The starting design is an antibody Fv directed at a DUF3906 family protein from Bacillus.

Target sequence, possibly one domain of the protein: MEKYPIEFTIISPNGEVYEPDIVYITANTPDAAIQQVENEIKNRMGKYYTYKVKISMQNEEEQLALF

Starting design: VH: EVQLVESGGGLVQPGGSLRLSCAASGFTLSDSIMNWVRQAPGKGLEWVGEINTEANDGTTHYAESVKGRFTISRDDSKNSLYLQMNSLKTEDTAVYYCARDSGPPPGRGKKTYYEAPWGQGTTVTVSS VL: DIVMTQTPLSLSVTPGQPASISCKSSQSYLIDFWSRFWNWVLQKPGQSPQRLIYELSKRDSGVPDRFSGSGSGTDFTLKISRVEAEDVGVYYCMQSLPDLTFGQGTKLEIK

Co-folded model of the target and the binder:
Amino acid sequence: MEKYPIEFTIISPNGEVYEPDIVYITANTPDAAIQQVENEIKNRMGKYYTYKVKISMQNEEEQLALF
Amino acid sequence: EVQLVESGGGLVQPGGSLRLSCAASGFTLSDSIMNWVRQAPGKGLEWVGEINTEANDGTTHYAESVKGRFTISRDDSKNSLYLQMNSLKTEDTAVYYCARDSGPPPGRGKKTYYEAPWGQGTTVTVSS
Amino acid sequence: DIVMTQTPLSLSVTPGQPASISCKSSQSYLIDFWSRFWNWVLQKPGQSPQRLIYELSKRDSGVPDRFSGSGSGTDFTLKISRVEAEDVGVYYCMQSLPDLTFGQGTKLEIK
């Protein structure tokens, strides 16, 4: 198991966007870590909120390595 | 100035009905999640139910203790919230408050502060 | 359902001394985002409730800076750095998502 940096964004029913935040999740895979965060948001906020959840790019060096 | 004024309380017998009103001023009531909260004599605050924003179709949700007996509604033309109470029981005796939730969630470039004063409440007494 | 447990339920304080009230949620979360939905409410004797703290740690308008809120996860705290006679009343923690949920209340008295 590893700790994955997961970025999430919560979007209100009125379309207003909260500032993105990062949480570190221990899981077997990045997808499993994403799913844990998605499940908690879904359960806490119900169906009226929307969200975006992804692996975080913590710095420009990591982002540039993808290109 | 934001204000909430509850009215319609009174003395009623068990099994009776009563309709409470909450007049809002200083904000558009349908833009906020609105709640009814009650306080039995000598007891703490207890959530009764909510009505969601107009953007979420004004859906309602209730505490298990009142589900099926109480109905929350809203009249946008009067900027007013209502609580219809049916099949009243002695344990429904309380001061009833309407309460503005956290307001609209904050957005980029918008104010995060919102006024959420409590009104004076309206007293319901259910007694035989 | 979420239960919020306050401790102590009653507190007697000498004027000028600090006070601390704890509130614990029955449900733990992975994400600290939810902490922004914590509030503290004061009901002074014979009065309606009034909001003291919103969004975890922000003081409502007119609330003295001797009041501070903090916490994370399941554990939240209201502190009064120096209690004054006007601070008497019942303090409630309140969570506003998904539904409003209140703690049992903490009665603060002056000794």

Binder residues carry H: for the heavy chain or L: for the light chain, and target residues have no prefix. Numbering is sequential along each chain. All structures are computed, and every verdict on binding is a prediction drawn from a modeled interface score, not a measurement.

CDR-L1 supplies most of the starting interface. L:Y29, L:L30 and L:W34 lie along the target helix that carries Q36, E40, I41, R44 and M45. L:I31 and L:F33 cover the strand residues F8, I10 and V23, and L:R36 rests on Y18. In CDR-L3, L:Q95 and the backbone of L:L97 hydrogen-bond to R44. CDR-H2 reaches the loop residue Y48 through H:N56 and H:T59. Each design below is built from, and compared with, the best so far, called the incumbent.

## Design 1: L:L97F

The CDR-L3 substitution L:L97F leaves the ranking about the same. Leucine lies against R44 and M45. Phenylalanine keeps the M45 contact and the backbone hydrogen bond to R44, which needs no particular side chain. The starting design remains the incumbent.

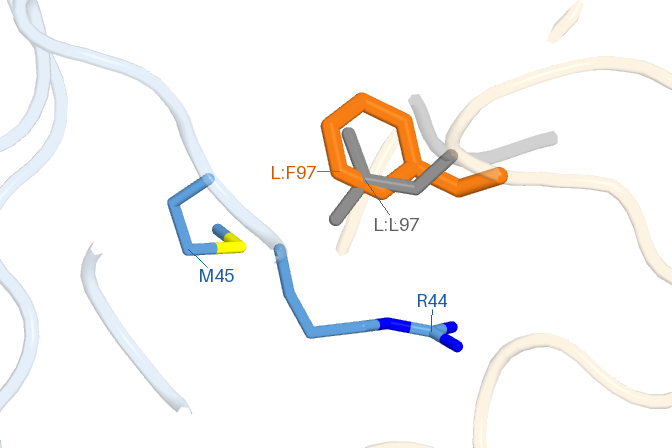
L:L97F beside R44 and M45, with the old side chain in gray, the new one in orange and target residues in blue. Each close-up shows one of several predicted models, with close polar atoms joined by dashes; the discussion ignores those that don't recur across predictions.

## Design 2: L:F33Y

With L:F33Y in CDR-L1, predicted binding is essentially unchanged. The ring still covers F8 and I10 but trades Y18 for D21 as the pose shifts. L:R36 gains a salt bridge to D21, and H:D31 a backbone hydrogen bond to N14, while L:L97 stops packing against R44. The added hydroxyl seems tolerated but is not carried forward.

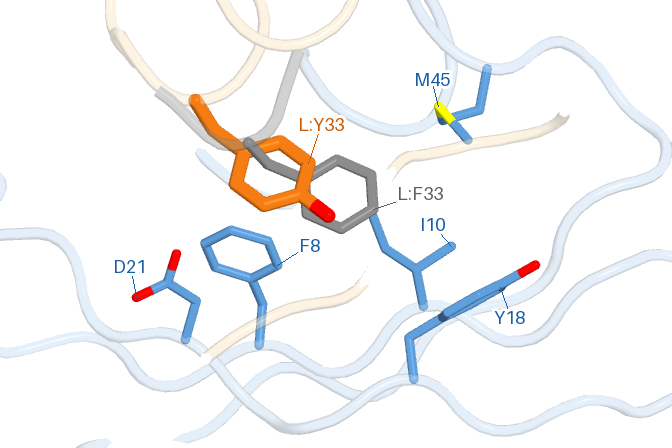
L:F33Y among F8, I10, Y18 and D21.

## Design 3: L:L30Y, L:I31R, L:Q95R

Together, L:L30Y, L:I31R and L:Q95R give a poorer predicted binder. In the incumbent, L:L30 lies on I25, Q36 and E40, L:I31 covers F8 and V23, and L:Q95 hydrogen-bonds to R44. The variant cannot be placed reliably. One arginine may bring charge onto a nonpolar patch and the other may repel R44, but no substitution can be blamed individually.

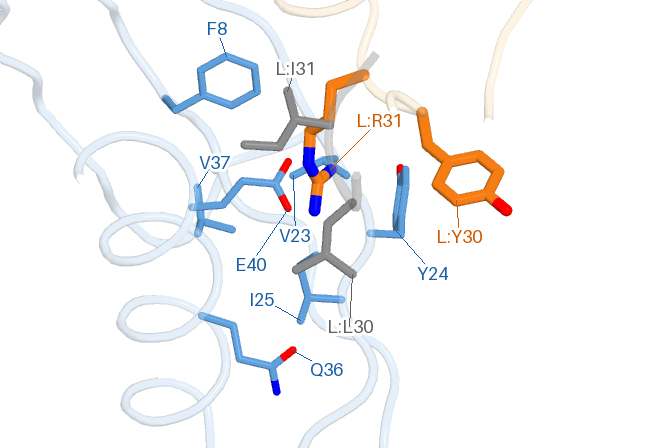
L:L30Y and L:I31R near F8, V23, I25 and E40, with the variant laid onto the earlier design's pose.

## Design 4: L:D32P

L:D32P ranks about level with the incumbent. This CDR-L1 aspartate has no stable partner on the target, and proline only grazes V23. Elsewhere, L:L97 loses its packing against R44. Removing the charge and restricting the backbone here brings no evident benefit.

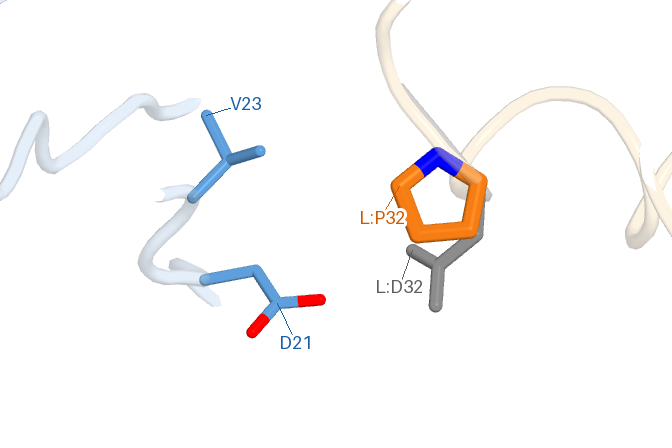
L:D32P near D21 and V23.

## Design 5: H:G107F

In CDR-H3, H:G107F makes little difference to the score. Glycine only brushes E16, whereas phenylalanine lies across Y18, E19 and P20. The pose moves, bringing L:F37 onto M45 and letting H:N56 hydrogen-bond to the P13 backbone. However, L:L30 leaves I25, and L:L97 loses its backbone bond to R44. The gains and losses plausibly cancel, and glycine stays.

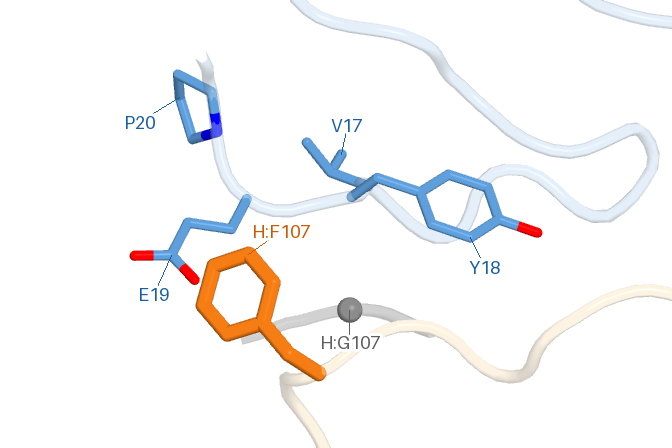
H:G107F beside Y18, E19 and P20, with the old binder laid onto the new pose.

## Design 6: H:N56E, H:P105H, H:G107K

Combining H:N56E, H:P105H and H:G107K yields a comparable predicted binder. In CDR-H2, glutamate keeps the contact with P13 but gives up Y48. In CDR-H3, histidine skims Y18 much as proline does, and lysine reaches E19. Those two charges are complementary, but the model shows only packing. None of the three is kept.

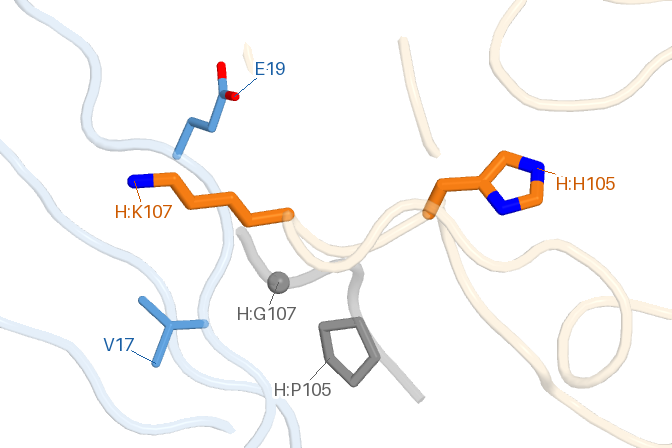
H:G107K and H:P105H with V17 and E19, the old binder laid onto the new pose.

## Design 7: L:W34A

L:W34A is predicted to impair binding. This CDR-L1 tryptophan hydrogen-bonds to E40 and spreads over E40, I41, R44 and M45 on the helix. With alanine, no dependable pose emerges. A methyl group is probably too small to cover this surface.

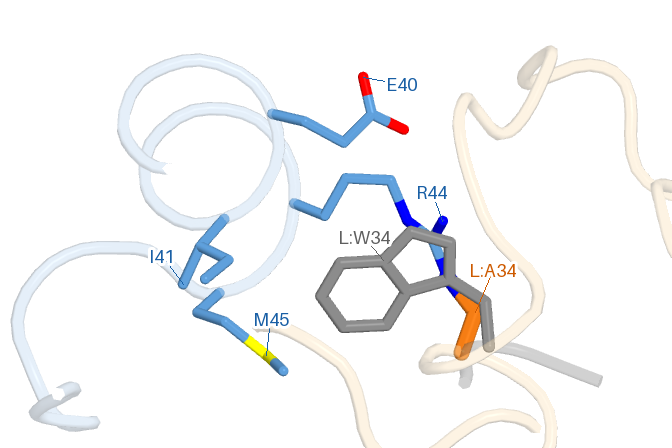
L:W34A facing E40, I41, R44 and M45.

## Design 8: L:F33I

The design carrying L:F33I is inferior by the score. Phenylalanine contacts F8, I10 and Y18, while the isoleucine variant has no trustworthy placement. Since tyrosine is tolerated and isoleucine is also nonpolar, the site appears to prefer a flat aromatic ring to a shorter, branched side chain.

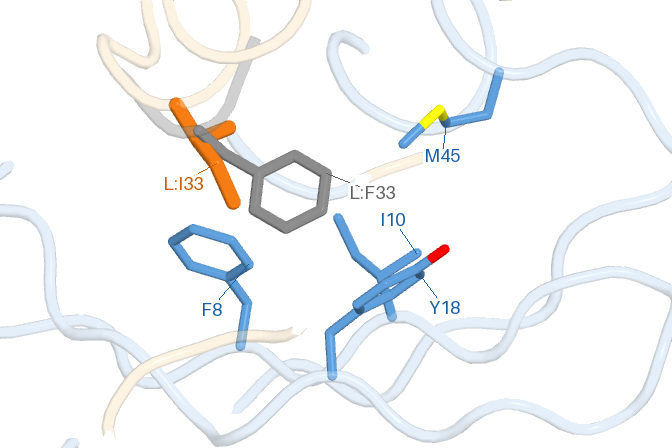
L:F33I among F8, I10, Y18 and M45.

## Design 9: H:N52D, H:R108F, H:Y113R

H:N52D, H:R108F and H:Y113R together rank about even with the incumbent. Aspartate loses the asparagine's faint contact with Y48, and neither residue at H:113 engages the target. H:F108 turns a glancing contact with V17 into a hydrogen bond between backbones. H:D57 gains a bond to Y48, but L:Q95 loses its bond to R44 and L:L97 leaves M45. The exchange seems balanced and is not adopted.

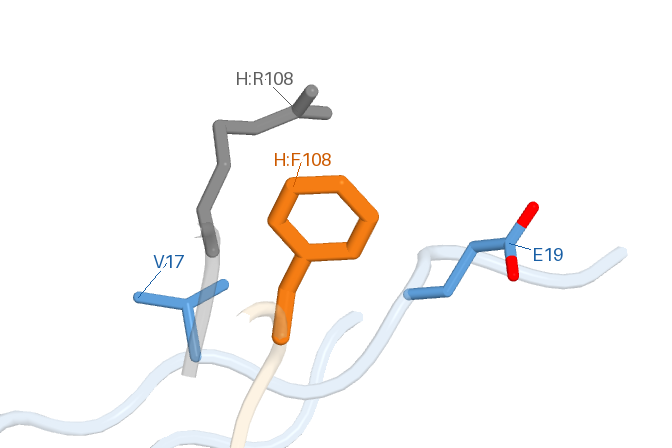
H:R108F near V17 and E19.

## Design 10: H:P105K, L:I31H, L:W34E

With H:P105K, L:I31H and L:W34E, the design ranks lower. Its pose is too uncertain to interpret. The proline has only marginal contacts in the incumbent, but the isoleucine covers F8 and V23 and the tryptophan covers the helix. Making both more polar may spoil that packing, though this design cannot separate the effects.

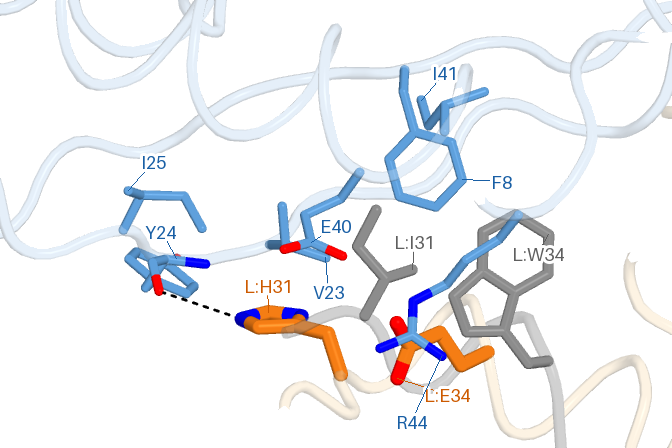
L:I31H and L:W34E near F8, V23, E40, I41 and R44.

## Design 11: L:W34E

On its own, L:W34E makes a poorer predicted binder. Again the model finds no reliable pose. Glutamate would remove the broad contact with I41 and M45 and put a negative charge near E40, apparently without compensation from R44. This substitution could be enough to explain design 10, although that does not clear the other two.

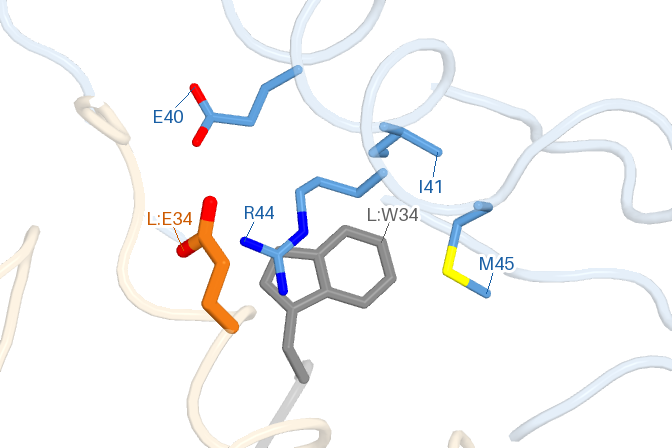
L:W34E facing E40, I41, R44 and M45.

## Design 12: H:R108K, L:F37Y, L:L97K

Predicted binding holds roughly steady with H:R108K, L:F37Y and L:L97K. In a shifted pose, H:K108 lies against E19, and L:Y37 reaches M45 where phenylalanine has no lasting contact. L:K97 retains the backbone bond to R44, but its side chain leaves R44 and M45 to pack against and hydrogen-bond with Y49. The new contacts bring no net advantage, so the starting design is still the incumbent.

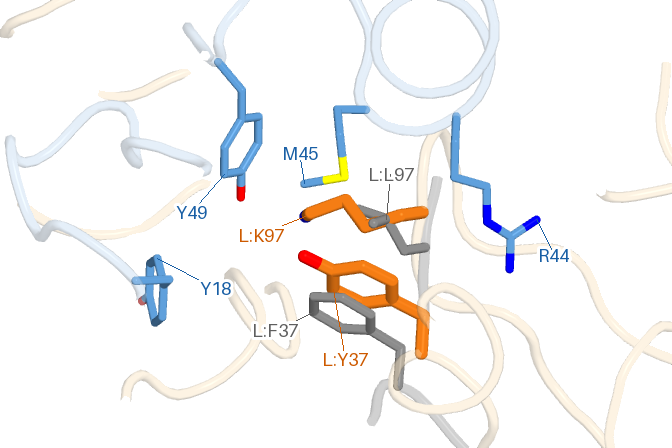
L:L97K and L:F37Y with Y18, R44, M45 and Y49.

## Design 13: L:L30F

L:L30F is neither superior nor inferior by the score. Phenylalanine preserves leucine's contacts with I25 and E40, including the backbone hydrogen bond, but loses Q36. As the pose adjusts, H:N56 leaves Y48 and bonds to the P13 backbone, and L:L97 moves its packing from R44 to Y49. Either nonpolar side chain seems to serve, and leucine stays.

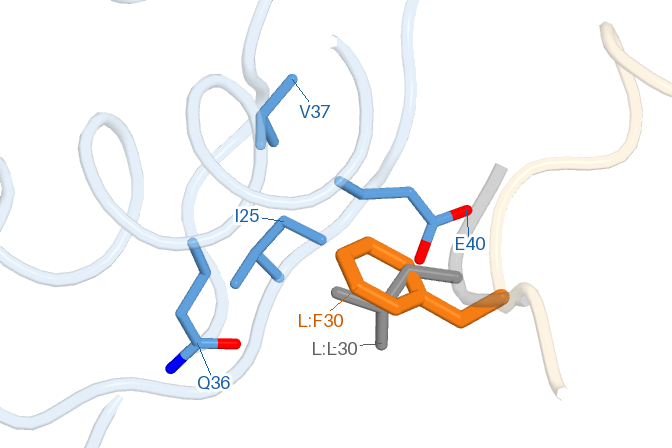
L:L30F beside I25, Q36, V37 and E40.

## Design 14: L:L97V

L:L97V is predicted to improve binding, and this design becomes the incumbent. Valine keeps the backbone hydrogen bond to R44 while shedding leucine's packing against R44 and M45, so the contacts do not explain the gain. A compact, beta-branched residue may suit CDR-L3 better than the longer leucine, phenylalanine or lysine.

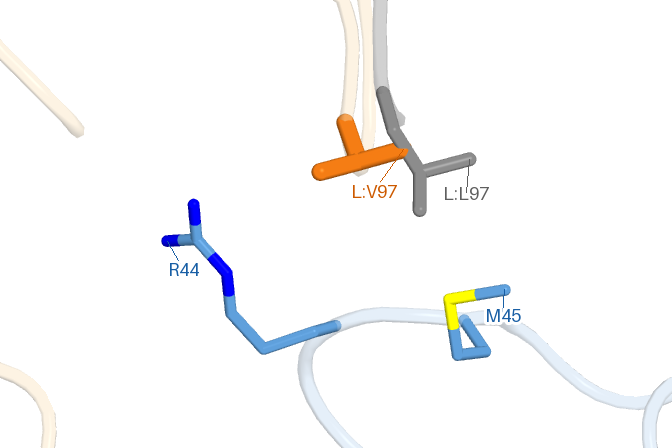
L:L97V beside R44 and M45.

## Design 15: H:Y114I, L:D32K, L:W34L

Adding H:Y114I, L:D32K and L:W34L gives a far better predicted binder, and all three join L:L97V in the incumbent. H:114 makes no stable target contact before or after. L:K32 just reaches D21, where a positive charge may be more welcome than aspartate. L:L34 keeps only R44 of the tryptophan's partners.

The pose also shifts. H:N52 settles against Y48, H:T59 recovers its hydrogen bond to Y48, and H:R108 meets E19. Meanwhile L:Y29 releases R44 and L:L30 leaves Q36. Unlike alanine or glutamate, leucine may retain enough nonpolar bulk at L:34 while allowing closer heavy-chain engagement. No variant isolates any of the three, so the credit belongs to the set.

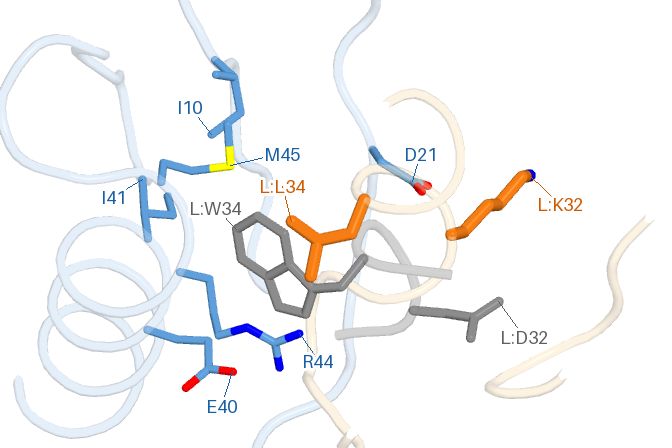
L:W34L and L:D32K with D21, E40, I41, R44 and M45.

## Design 16: H:P105R

H:P105R ranks lower than the new incumbent. In that incumbent's pose, the proline backbone hydrogen-bonds to Y18. Arginine loses this bond and only brushes E16, and H:R108 no longer packs against E19. Proline may hold CDR-H3 in a useful shape. That would fit the tolerance of histidine in design 6, where this bond is not there to lose.

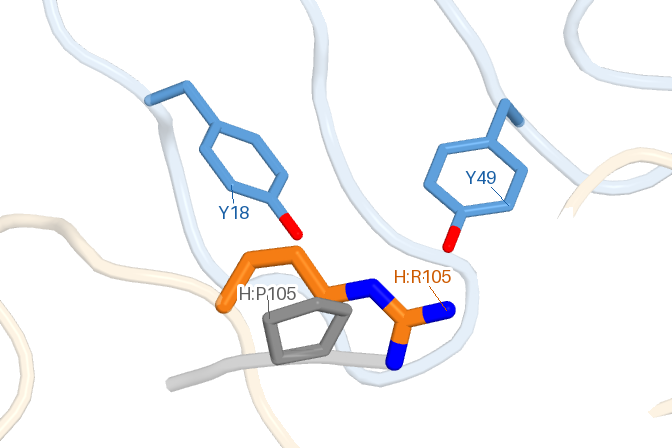
H:P105R near Y18 and Y49.

## The overall best design

Design 15 is best overall and far superior to the start by the score. It carries H:Y114I, L:D32K, L:W34L and L:L97V, and its interface is predicted with moderate confidence.

Final design: VH: EVQLVESGGGLVQPGGSLRLSCAASGFTLSDSIMNWVRQAPGKGLEWVGEINTEANDGTTHYAESVKGRFTISRDDSKNSLYLQMNSLKTEDTAVYYCARDSGPPPGRGKKTYIEAPWGQGTTVTVSS VL: DIVMTQTPLSLSVTPGQPASISCKSSQSYLIKFLSRFWNWVLQKPGQSPQRLIYELSKRDSGVPDRFSGSGSGTDFTLKISRVEAEDVGVYYCMQSVPDLTFGQGTKLEIK

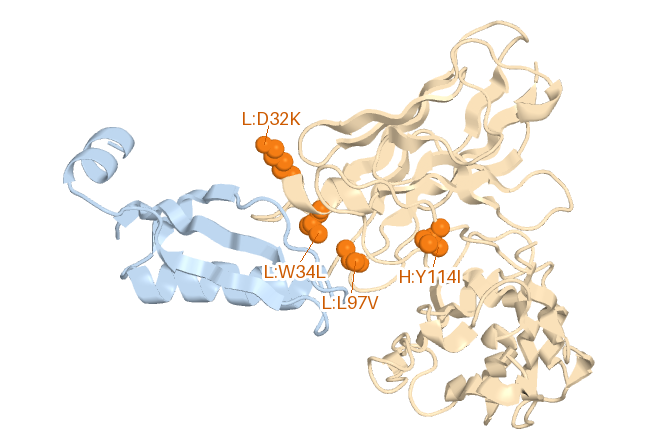
The whole final complex, with the target in pale blue, the binder in pale orange and side chains that differ from the start as orange spheres.

## What this target wants

The predictions favor nonpolar CDR-L1 side chains across the target's helix and strands. In the final model, L:Y29 lies on I25, Q36 and E40, L:L30 on F8, E40 and I41, L:F33 on I10, Y18 and M45, and L:F37 on M45 and Y49. Judging from the starting pose, L:33 prefers an aromatic ring, while L:30 accepts leucine or phenylalanine. L:34 appears to need nonpolar bulk, with leucine favored in the company of L:K32 and H:I114. Valine is preferred at L:97, where it ends up against M45, and the backbones of L:S26 and L:Q27 hold R44.

On the heavy chain, the favored design surrounds Y48 with the small polar residues H:N52, H:N56 and H:T59. It keeps proline at H:104 and H:105, and forms salt bridges from H:R108 to E19 and from H:K110 to E16.

The predictions argue against a tiny or acidic residue at L:34, isoleucine at L:33 and arginine at H:105. Polar or charged residues at L:31 are suspect, though they appear only in combinations. Extra contacts alone are a poor guide, because a gain in one loop often comes with a loss in another.